Mutations in an antibody Fv directed at CsrA

The target is the bacterial translational regulator CsrA: MLALTRKKGESLVINNNIVVTILEVRGDQVKVGITAPKEVPIYREEVYVQIKEENKAAVDAEGMKALQSLIERKSTKKVEEK

The starting Fv, numbered sequentially along each chain, is: VH: EVQLQESGAELMKPGASVKISCKATGYNITLYNMEWIKQRPGHSLEWIGEIDPYDGWAYYNEKVKGKVTFTADASSNTAYMQLSSLTSEDSAVYYCARNGRVLDYWGQGTTLTVSS VL: DIELTQSPATLSVTPGDSVSLSCRASQSIMDQLHWYQQKSHESPRLLIKYADDLVSGIPSRFSGSGSGTDFTLSINSVETEDFGVYFCQQSMKPTLTFGGGTKLDIK

Predicted starting complex, target first:
């Protein structure tokens, strides 16, 4: 694990093309801005976990098609998935 | 279909306050940040800030600190912007826009006129 | 703040002409550049996202190119409905910023 200290307004860069910025800090809460290429999906962790649990539970003869549809939907609708 | 419907035009006196609404239909506002944009006549578009309606966390352009307040009401699917201590420099069209990583849907604009 | 400089300020063209509109960023914004059209008395409409990704429902005569600091919006064979003001906008960092606009006028 890499751990970095950032002040409000400072950023870190991942893979030369993903930038994470600390926008505001309010006590135990942090507002984070994330800039990434359009093909990089971005989720809240609890949304991501829910997506993986749904895919695991739905696998069958149609599982590959359903999984591909879910992956494509999540990649284009990052905020809609909670 | 997604639509953002703003409240009607406002004629205000200097020193007053005004609250502009932005009602969303076709999606749940708690899923996307809402941006607010100002356009004075003959000028470009100016970003005022955003609100995350999920938790009400607002983030403002530093230039408007203390001038604006954003709120949102999930039950009415509506975002709000309040402008205080109005001056003639606040006369503009104000847009709300949905941010799904790009500003893909815009309100029709609310014209604010501040005159003595 | 990241400044966006659009040029030219005004283009006067005849329908059927092909045109290119420029947007330059004060620092690299990768592909985080979006183009909007605003017709008189209307709200802006998103045309191109991420420099070159044409939005569904926008005519194919519109295209975008560029990355880093230099970006171009192209209109191949301008139609009468295309007249208006075009803005670029960056989403690399808040404060989000817009260019000053390019007005596309009928000659």
């Amino acid at each position: 694990m890499l751990a970095l200290t950032r002040k409000k307004g400072e950023s870190l860069v991942i893979n030369n093309n993903i930038v994470v910025t600390i926008l505001e800090v309010r006590g135990d809460q942090v507002k984070v801005g994330i800039t990434a290429p359009k093909e990089v999906p971005i989720y809240r962790e609890e949304v991501y976990v829910q997506i993986k649990e749904e895919n695991k539970a739905a696998v069958d003869a149609e599982g590959m098609k359903a999984l591909q549809s879910l992956i494509e939907r999540k990649s284009t609708k990052k905020v809609e998935e909670k | 279909e997604v639509q953002l419907q703003e409240s009607g035009a406002e004629l205000m006196k200097p020193g007053a306050s005004v609250k502009i609404s932005c009602k969303a239909t076709g999606y749940n506002i708690t899923l996307y940040n809402m941006e607010w944009i100002k356009q004075r006549p003959g000028h470009s578009l100016e970003w005022i800030g955003e609100i995350d309606p999920y938790d009400g966390w607002a983030y403002y352009n530093e230039k408007v600190k203390g001038k604006v307040t954003f709120t949102a009401d999930a039950s009415s699917n509506t975002a709000y912007m309040q402008l205080s201590s109005l001056t003639s420099e606040d006369s503009a069209v104000y847009y709300c826009a949905r941010n799904g990583r790009v500003l893909d849907y815009w309100g029709q604009g609310t014209t604010l006129t501040v005159s003595s | 703040d990241i400044e966006l400089t659009q040029s030219p300020a005004t283009l006067s063209v005849t329908p059927g002409d092909s045109v290119s509109l420029s947007c330059r960023a004060s620092q690299s914004i990768m592909d985080q550049l979006h183009w909007y059209q605003q017709k008189s008395h209307e709200s802006p409409r998103l045309l191109i996202k991420y420099a070159d990704d044409l939005v569904s429902g926008i005519p194919s005569r519109f295209s975008g190119s560029g990355s880093g600091t230099d970006f171009t919006l192209s209109i191949n064979s301008v139609e009468t409905e295309d007249f208006g003001v075009y803005f670029c906008q960056q989403s690399m960092k808040p404060t989000l910023t817009f260019g000053g606009g390019t007005k596309l006028d009928i000659k």

All structures and binding outcomes described here come from computation, not measurement.

The first mutant combines VL D31F, D52G and S91T. VL D52 forms a salt bridge with CsrA K38, while D31 grazes the target's P37 and K38, and S91 its T35. Predicted binding is reduced. The complex cannot be modelled reliably, but removing acidic groups near a lysine is a plausible cause.

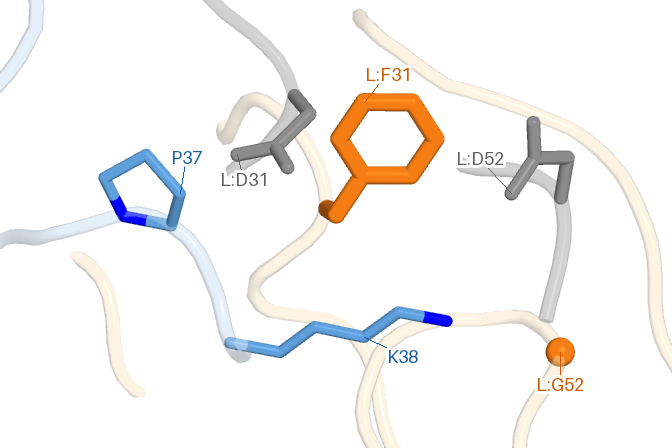
VL D31F and D52G near CsrA P37 and K38, with old side chains gray, new ones orange and target residues blue. Only one of the repeated predictions is pictured each time, with dashes for its possible hydrogen bonds; the description keeps to bonds found in a majority of the models.

VH N33Y and Y54R replace residues that lightly touch CsrA K31 and R44, respectively. The calculation finds little difference. VH Y33 rests against the lysine, but R54 brings positive charge near the arginine, and the Fv shifts, losing contacts with target L23, E24 and E80. Gains and losses may cancel.

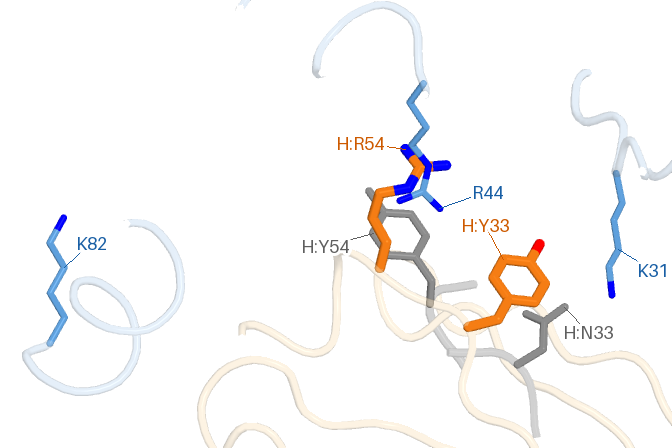
VH Y54R and N33Y with CsrA K31, R44 and K82.

The next mutant carries VH Y59R, VH R101Y and VL Y50V. VH Y59 lies against CsrA L23, E24 and K31, VH R101 hydrogen-bonds to the target backbone at A36, P37 and V40, and VL Y50 leans on target K38. The combination is strongly disfavored by the calculation, and no dependable pose emerges. Each old residue has a role at the interface, so any could account for the loss.

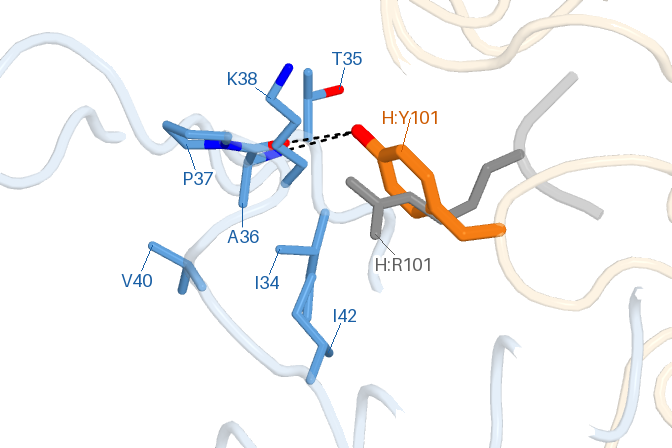
VH R101Y beside CsrA I34 to K38, V40 and I42.

VH Y32H and Y54D alter tyrosines that only brush CsrA V79 and R44. Predicted binding is essentially unchanged. Neither new residue keeps a steady contact, and VH L31 leaves target E80 as the pose moves. The aspartate forms no lasting salt bridge with the target arginine, despite their opposite charges.

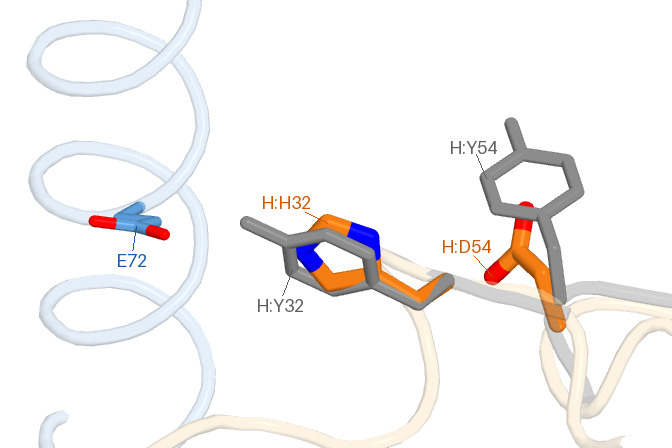
VH Y32H and Y54D with CsrA E72, the old binder overlaid on the new pose.

VH L31H is paired with VL D52E. The leucine contacts E80 and K82 at the CsrA C terminus, and the aspartate pairs with target K38. The computed outcome is neutral. The pose shifts and both positions lose steady contact, which suggests that these interactions are dispensable.

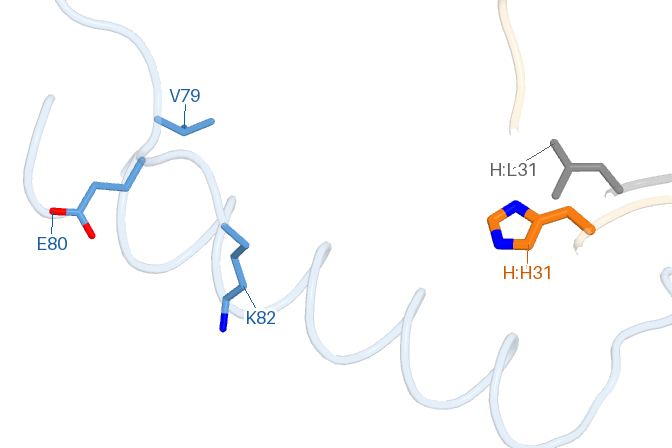
VH L31H with CsrA V79, E80 and K82.

VH I29F and G56N change residues in CDR-H1 and CDR-H2 that have no stable contact with the target. The pair is computed to be favorable, and this mutant replaces the starting Fv as the incumbent. Neither new side chain engages CsrA, but VH Y54 now lies against target R44 and hydrogen-bonds to E46, while VH L31 releases target E80. The mutations may act indirectly, by adjusting the loops.

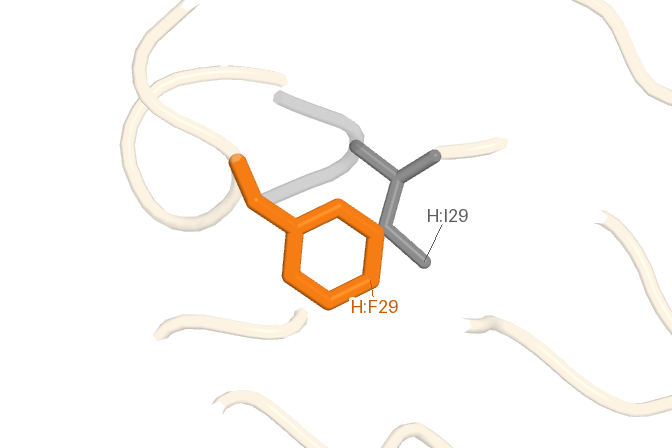
VH I29F, with no target residue near enough to draw.

On this background come VH T30E, VL Y50T and VL D53S. VH T30 skims CsrA R44 and K82, whereas both VL residues contact target K38, D53 through a salt bridge. The calculation disfavors the mutant. VH E30 still skims the arginine, and the shifted pose adds a hydrogen bond from VH Y32 to target E72, but both VL positions let go of the lysine. Losing the ring along its aliphatic stem and the charge at its tip probably outweighs that gain.

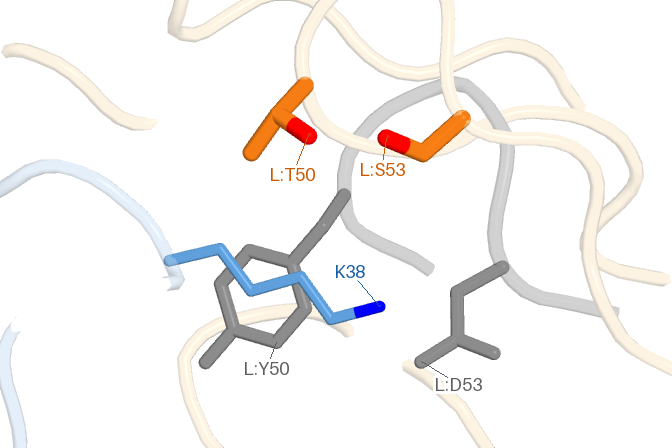
VL Y50T and D53S with CsrA K38.

VH G100R and VL Y50E replace a glycine that grazes CsrA E81 and K82 and the tyrosine against target K38. Together they are computed to be unfavorable. In an altered pose, VL E50 still contacts the lysine but forms no salt bridge, and VH R100 only just reaches target E72. The acid may be a poor substitute for the ring, or the arginine too bulky for CDR-H3.

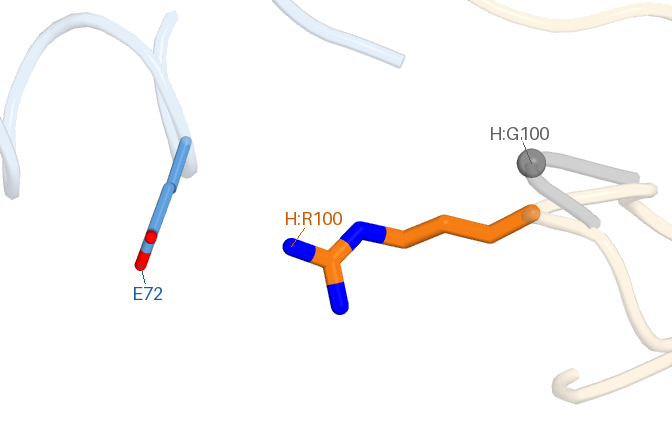
VH G100R with CsrA E72, the old binder overlaid on the new pose.

VH T30W accompanies VH R101E. The threonine is peripheral, near CsrA R44 and K82, while the arginine bonds to the backbone of the target's A36 to V40 loop and also touches its I42 and E81. Predicted binding falls sharply, and the placement of the Fv becomes uncertain. Glutamate cannot donate hydrogen bonds to backbone carbonyls as arginine can, although the tryptophan may share the blame.

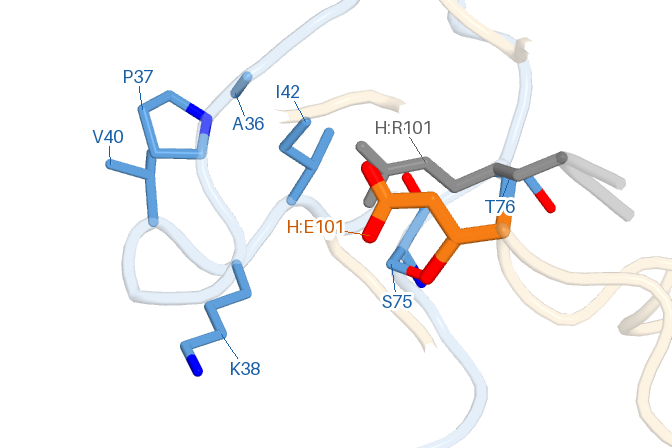
VH R101E with CsrA A36 to K38, V40, I42, S75 and T76.

VH T30I changes the same threonine, this time alongside VH A58G, at a residue whose backbone hydrogen-bonds to CsrA R26. Predicted binding is improved, and the mutant becomes the incumbent. VH I30 only grazes target R44, and VH G58 keeps the backbone bond, which needs no side chain. These contacts do not explain the gain.

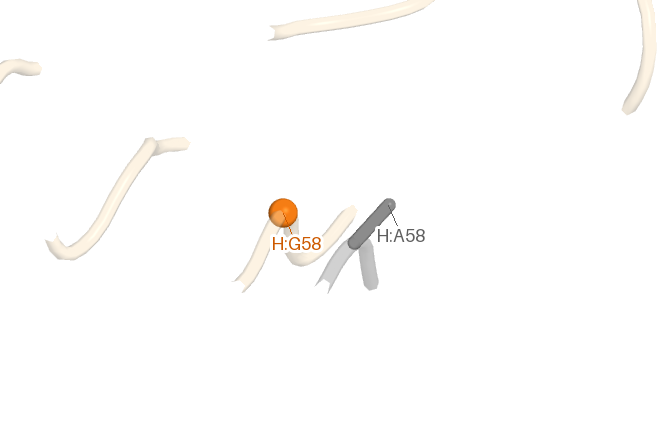
VH A58G, with no target residue within drawing range.

VH W57F is combined with VL D31E and P94E. The tryptophan hydrogen-bonds to CsrA E24 and covers that residue along with R26, Q29, V30 and K31. VL D31 brushes target P37 and K38, and VL P94 rests on target L23. The calculation favors this mutant, which takes over as the incumbent. VH F57 covers most of the same surface without the hydrogen bond, VL E31 has no steady contact, and VL E94 lightly touches target L23 and K31. The pose shifts and VH Y54 settles against target E46. The smaller ring may allow a better fit, but its effect is not isolated.

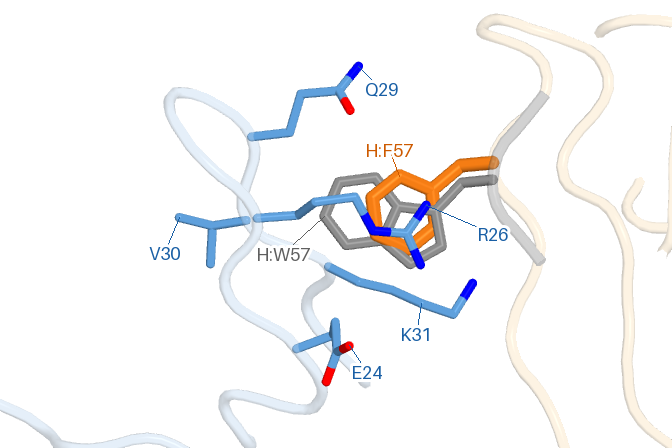
VH W57F with CsrA E24, R26, Q29, V30 and K31.

VH Y27D and R101Q replace a tyrosine marginally in touch with CsrA K74 and the arginine bonded to the target loop. The result is computed to be very unfavorable. As the Fv moves, VH D27 makes no steady contact, and Q101 touches target I42 and bonds to its backbone, giving up A36, P37 and V40. Shorter and uncharged, glutamine seems unable to span the loop.

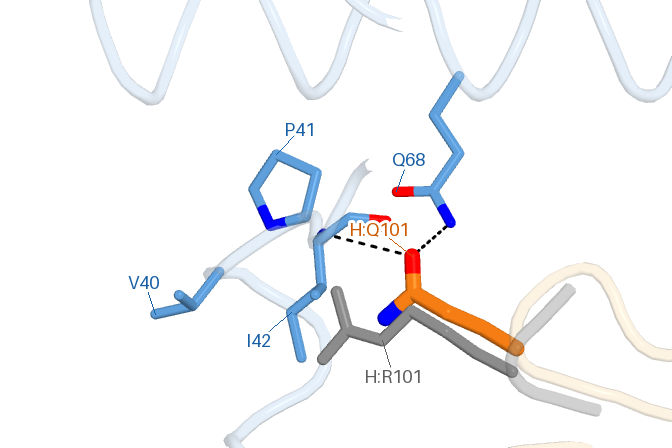
VH R101Q with CsrA V40, P41, I42 and Q68, the old binder overlaid on the new pose.

VH R101V changes that arginine again, with VH D55Q and VL M30N. VH D55 has only slight contact with CsrA Q29, and VL M30 with target N17 and T35. Predicted binding is greatly reduced, and no trustworthy pose results. Valine, whose side chain cannot hydrogen-bond, is the likeliest cause.

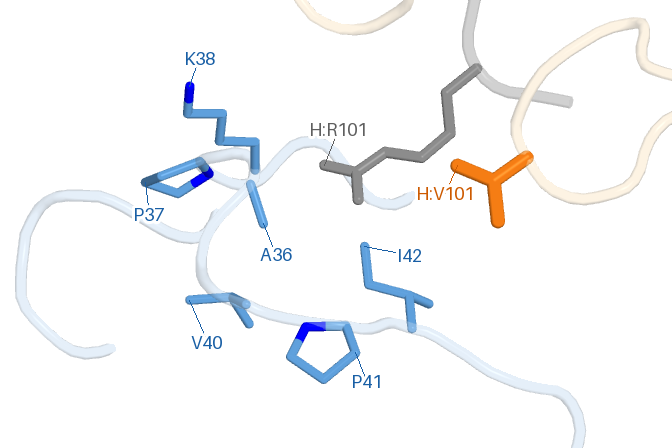
VH R101V with CsrA A36 to K38 and V40 to I42.

VH R101E returns, again replacing the loop-bound arginine, now with VL D52E at an aspartate that only grazes CsrA K38 in the incumbent. The calculation strongly disfavors the pair. VH E101 loses steady contact, VL E52 still grazes the lysine, and the shifted pose brings VH E50 against target K31. Since VL D52E was tolerated in an earlier mutant, losing the arginine probably dominates.

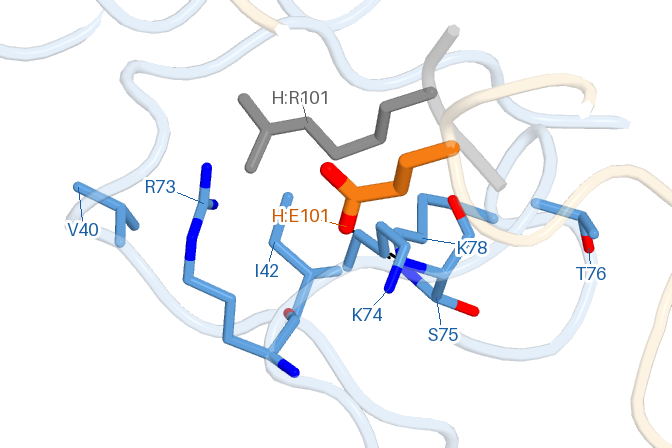
VH R101E with CsrA V40, I42, R73 to T76 and K78.

VH Y54S, D55T and Y59K all fall in CDR-H2. Y54 engages CsrA R44 and E46, D55 brushes the target's Q29, and Y59 covers its L23, E24 and K31. A large drop in binding is predicted. VH S54 disengages, T55 meets target Q29, and K59 forms a salt bridge with target E24. VL E94 also gains contacts with target L23 and K31, and VH L31 a backbone bond to target R44. These additions apparently cannot replace the aromatic surfaces.

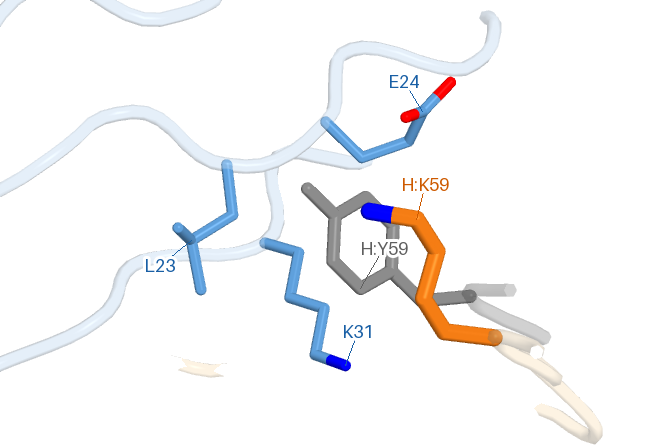
VH Y59K with CsrA L23, E24 and K31.

VH Y59K is also tested with VH F57Y, changing both rings that lie across CsrA E24 and K31. This mutant is computed to be highly unfavorable. VH Y57 hydrogen-bonds to target E24 but leaves Q29 and K31, while VH K59 and VL E94 form salt bridges with target E24 and K31, respectively. VH Y54 loses target E46, and VH G58 its bond to target R26. The shared Y59K suggests that a flat ring suits this strand surface better than a flexible cation.

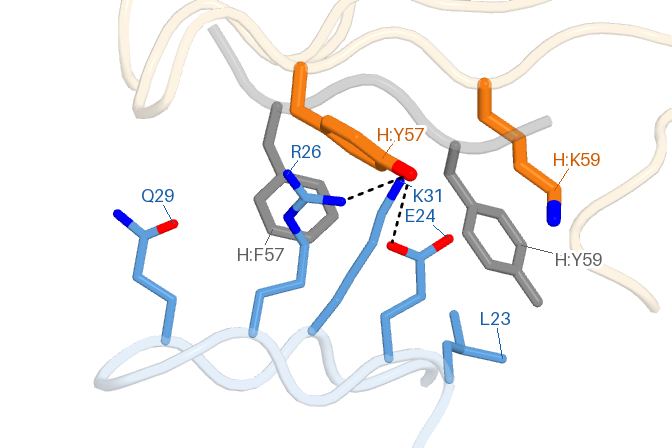
VH F57Y and Y59K with CsrA L23, E24, R26, Q29 and K31.

The best design is thus the last incumbent, carrying VH I29F, T30I, G56N, W57F and A58G with VL D31E and P94E. Its predicted binding is much better than that of the starting Fv, with moderate confidence in the modelled interface.

Its sequence is: VH: EVQLQESGAELMKPGASVKISCKATGYNFILYNMEWIKQRPGHSLEWIGEIDPYDNFGYYNEKVKGKVTFTADASSNTAYMQLSSLTSEDSAVYYCARNGRVLDYWGQGTTLTVSS VL: DIELTQSPATLSVTPGDSVSLSCRASQSIMEQLHWYQQKSHESPRLLIKYADDLVSGIPSRFSGSGSGTDFTLSINSVETEDFGVYFCQQSMKETLTFGGGTKLDIK

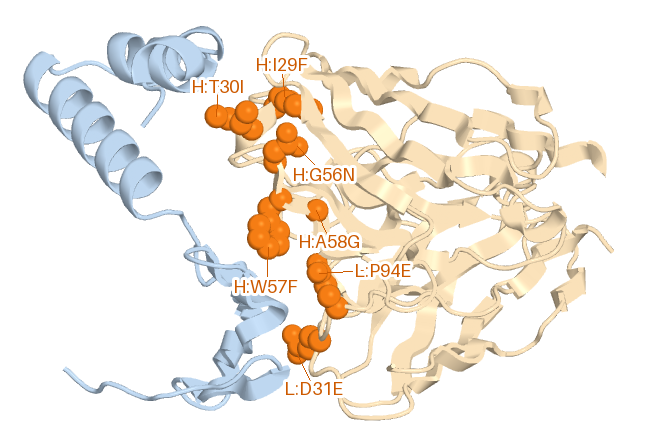
The final complex, with CsrA pale blue, the Fv pale orange and side chains that differ from the start as orange spheres.

The predictions favor, above all, arginine at VH 101, donating hydrogen bonds to the CsrA backbone at A36, P37 and V40. They also favor aromatic rings over the target's strands, with tyrosine at VH 59 on L23, E24 and K31 and phenylalanine at VH 57 on E24, R26, Q29 and K31. VH Y54 adds contact with target R44 and E46, and target K38 is best served by VL Y50 together with the acidic VL D53. Salt bridges from VH E50 and D52 to target K31 and R44, and backbone hydrogen bonds linking VH G58, VL Q32 and VL M92 to target R26, A36 and T35, complete the modelled interface, though their importance is untested.

Because mutations always come in groups, these preferences are inferences. The calculation argues against replacing VH R101, trading VH Y59 for a basic residue even to gain a salt bridge, and stripping the ring and charge from around target K38. Contacts with the CsrA C terminus appear expendable.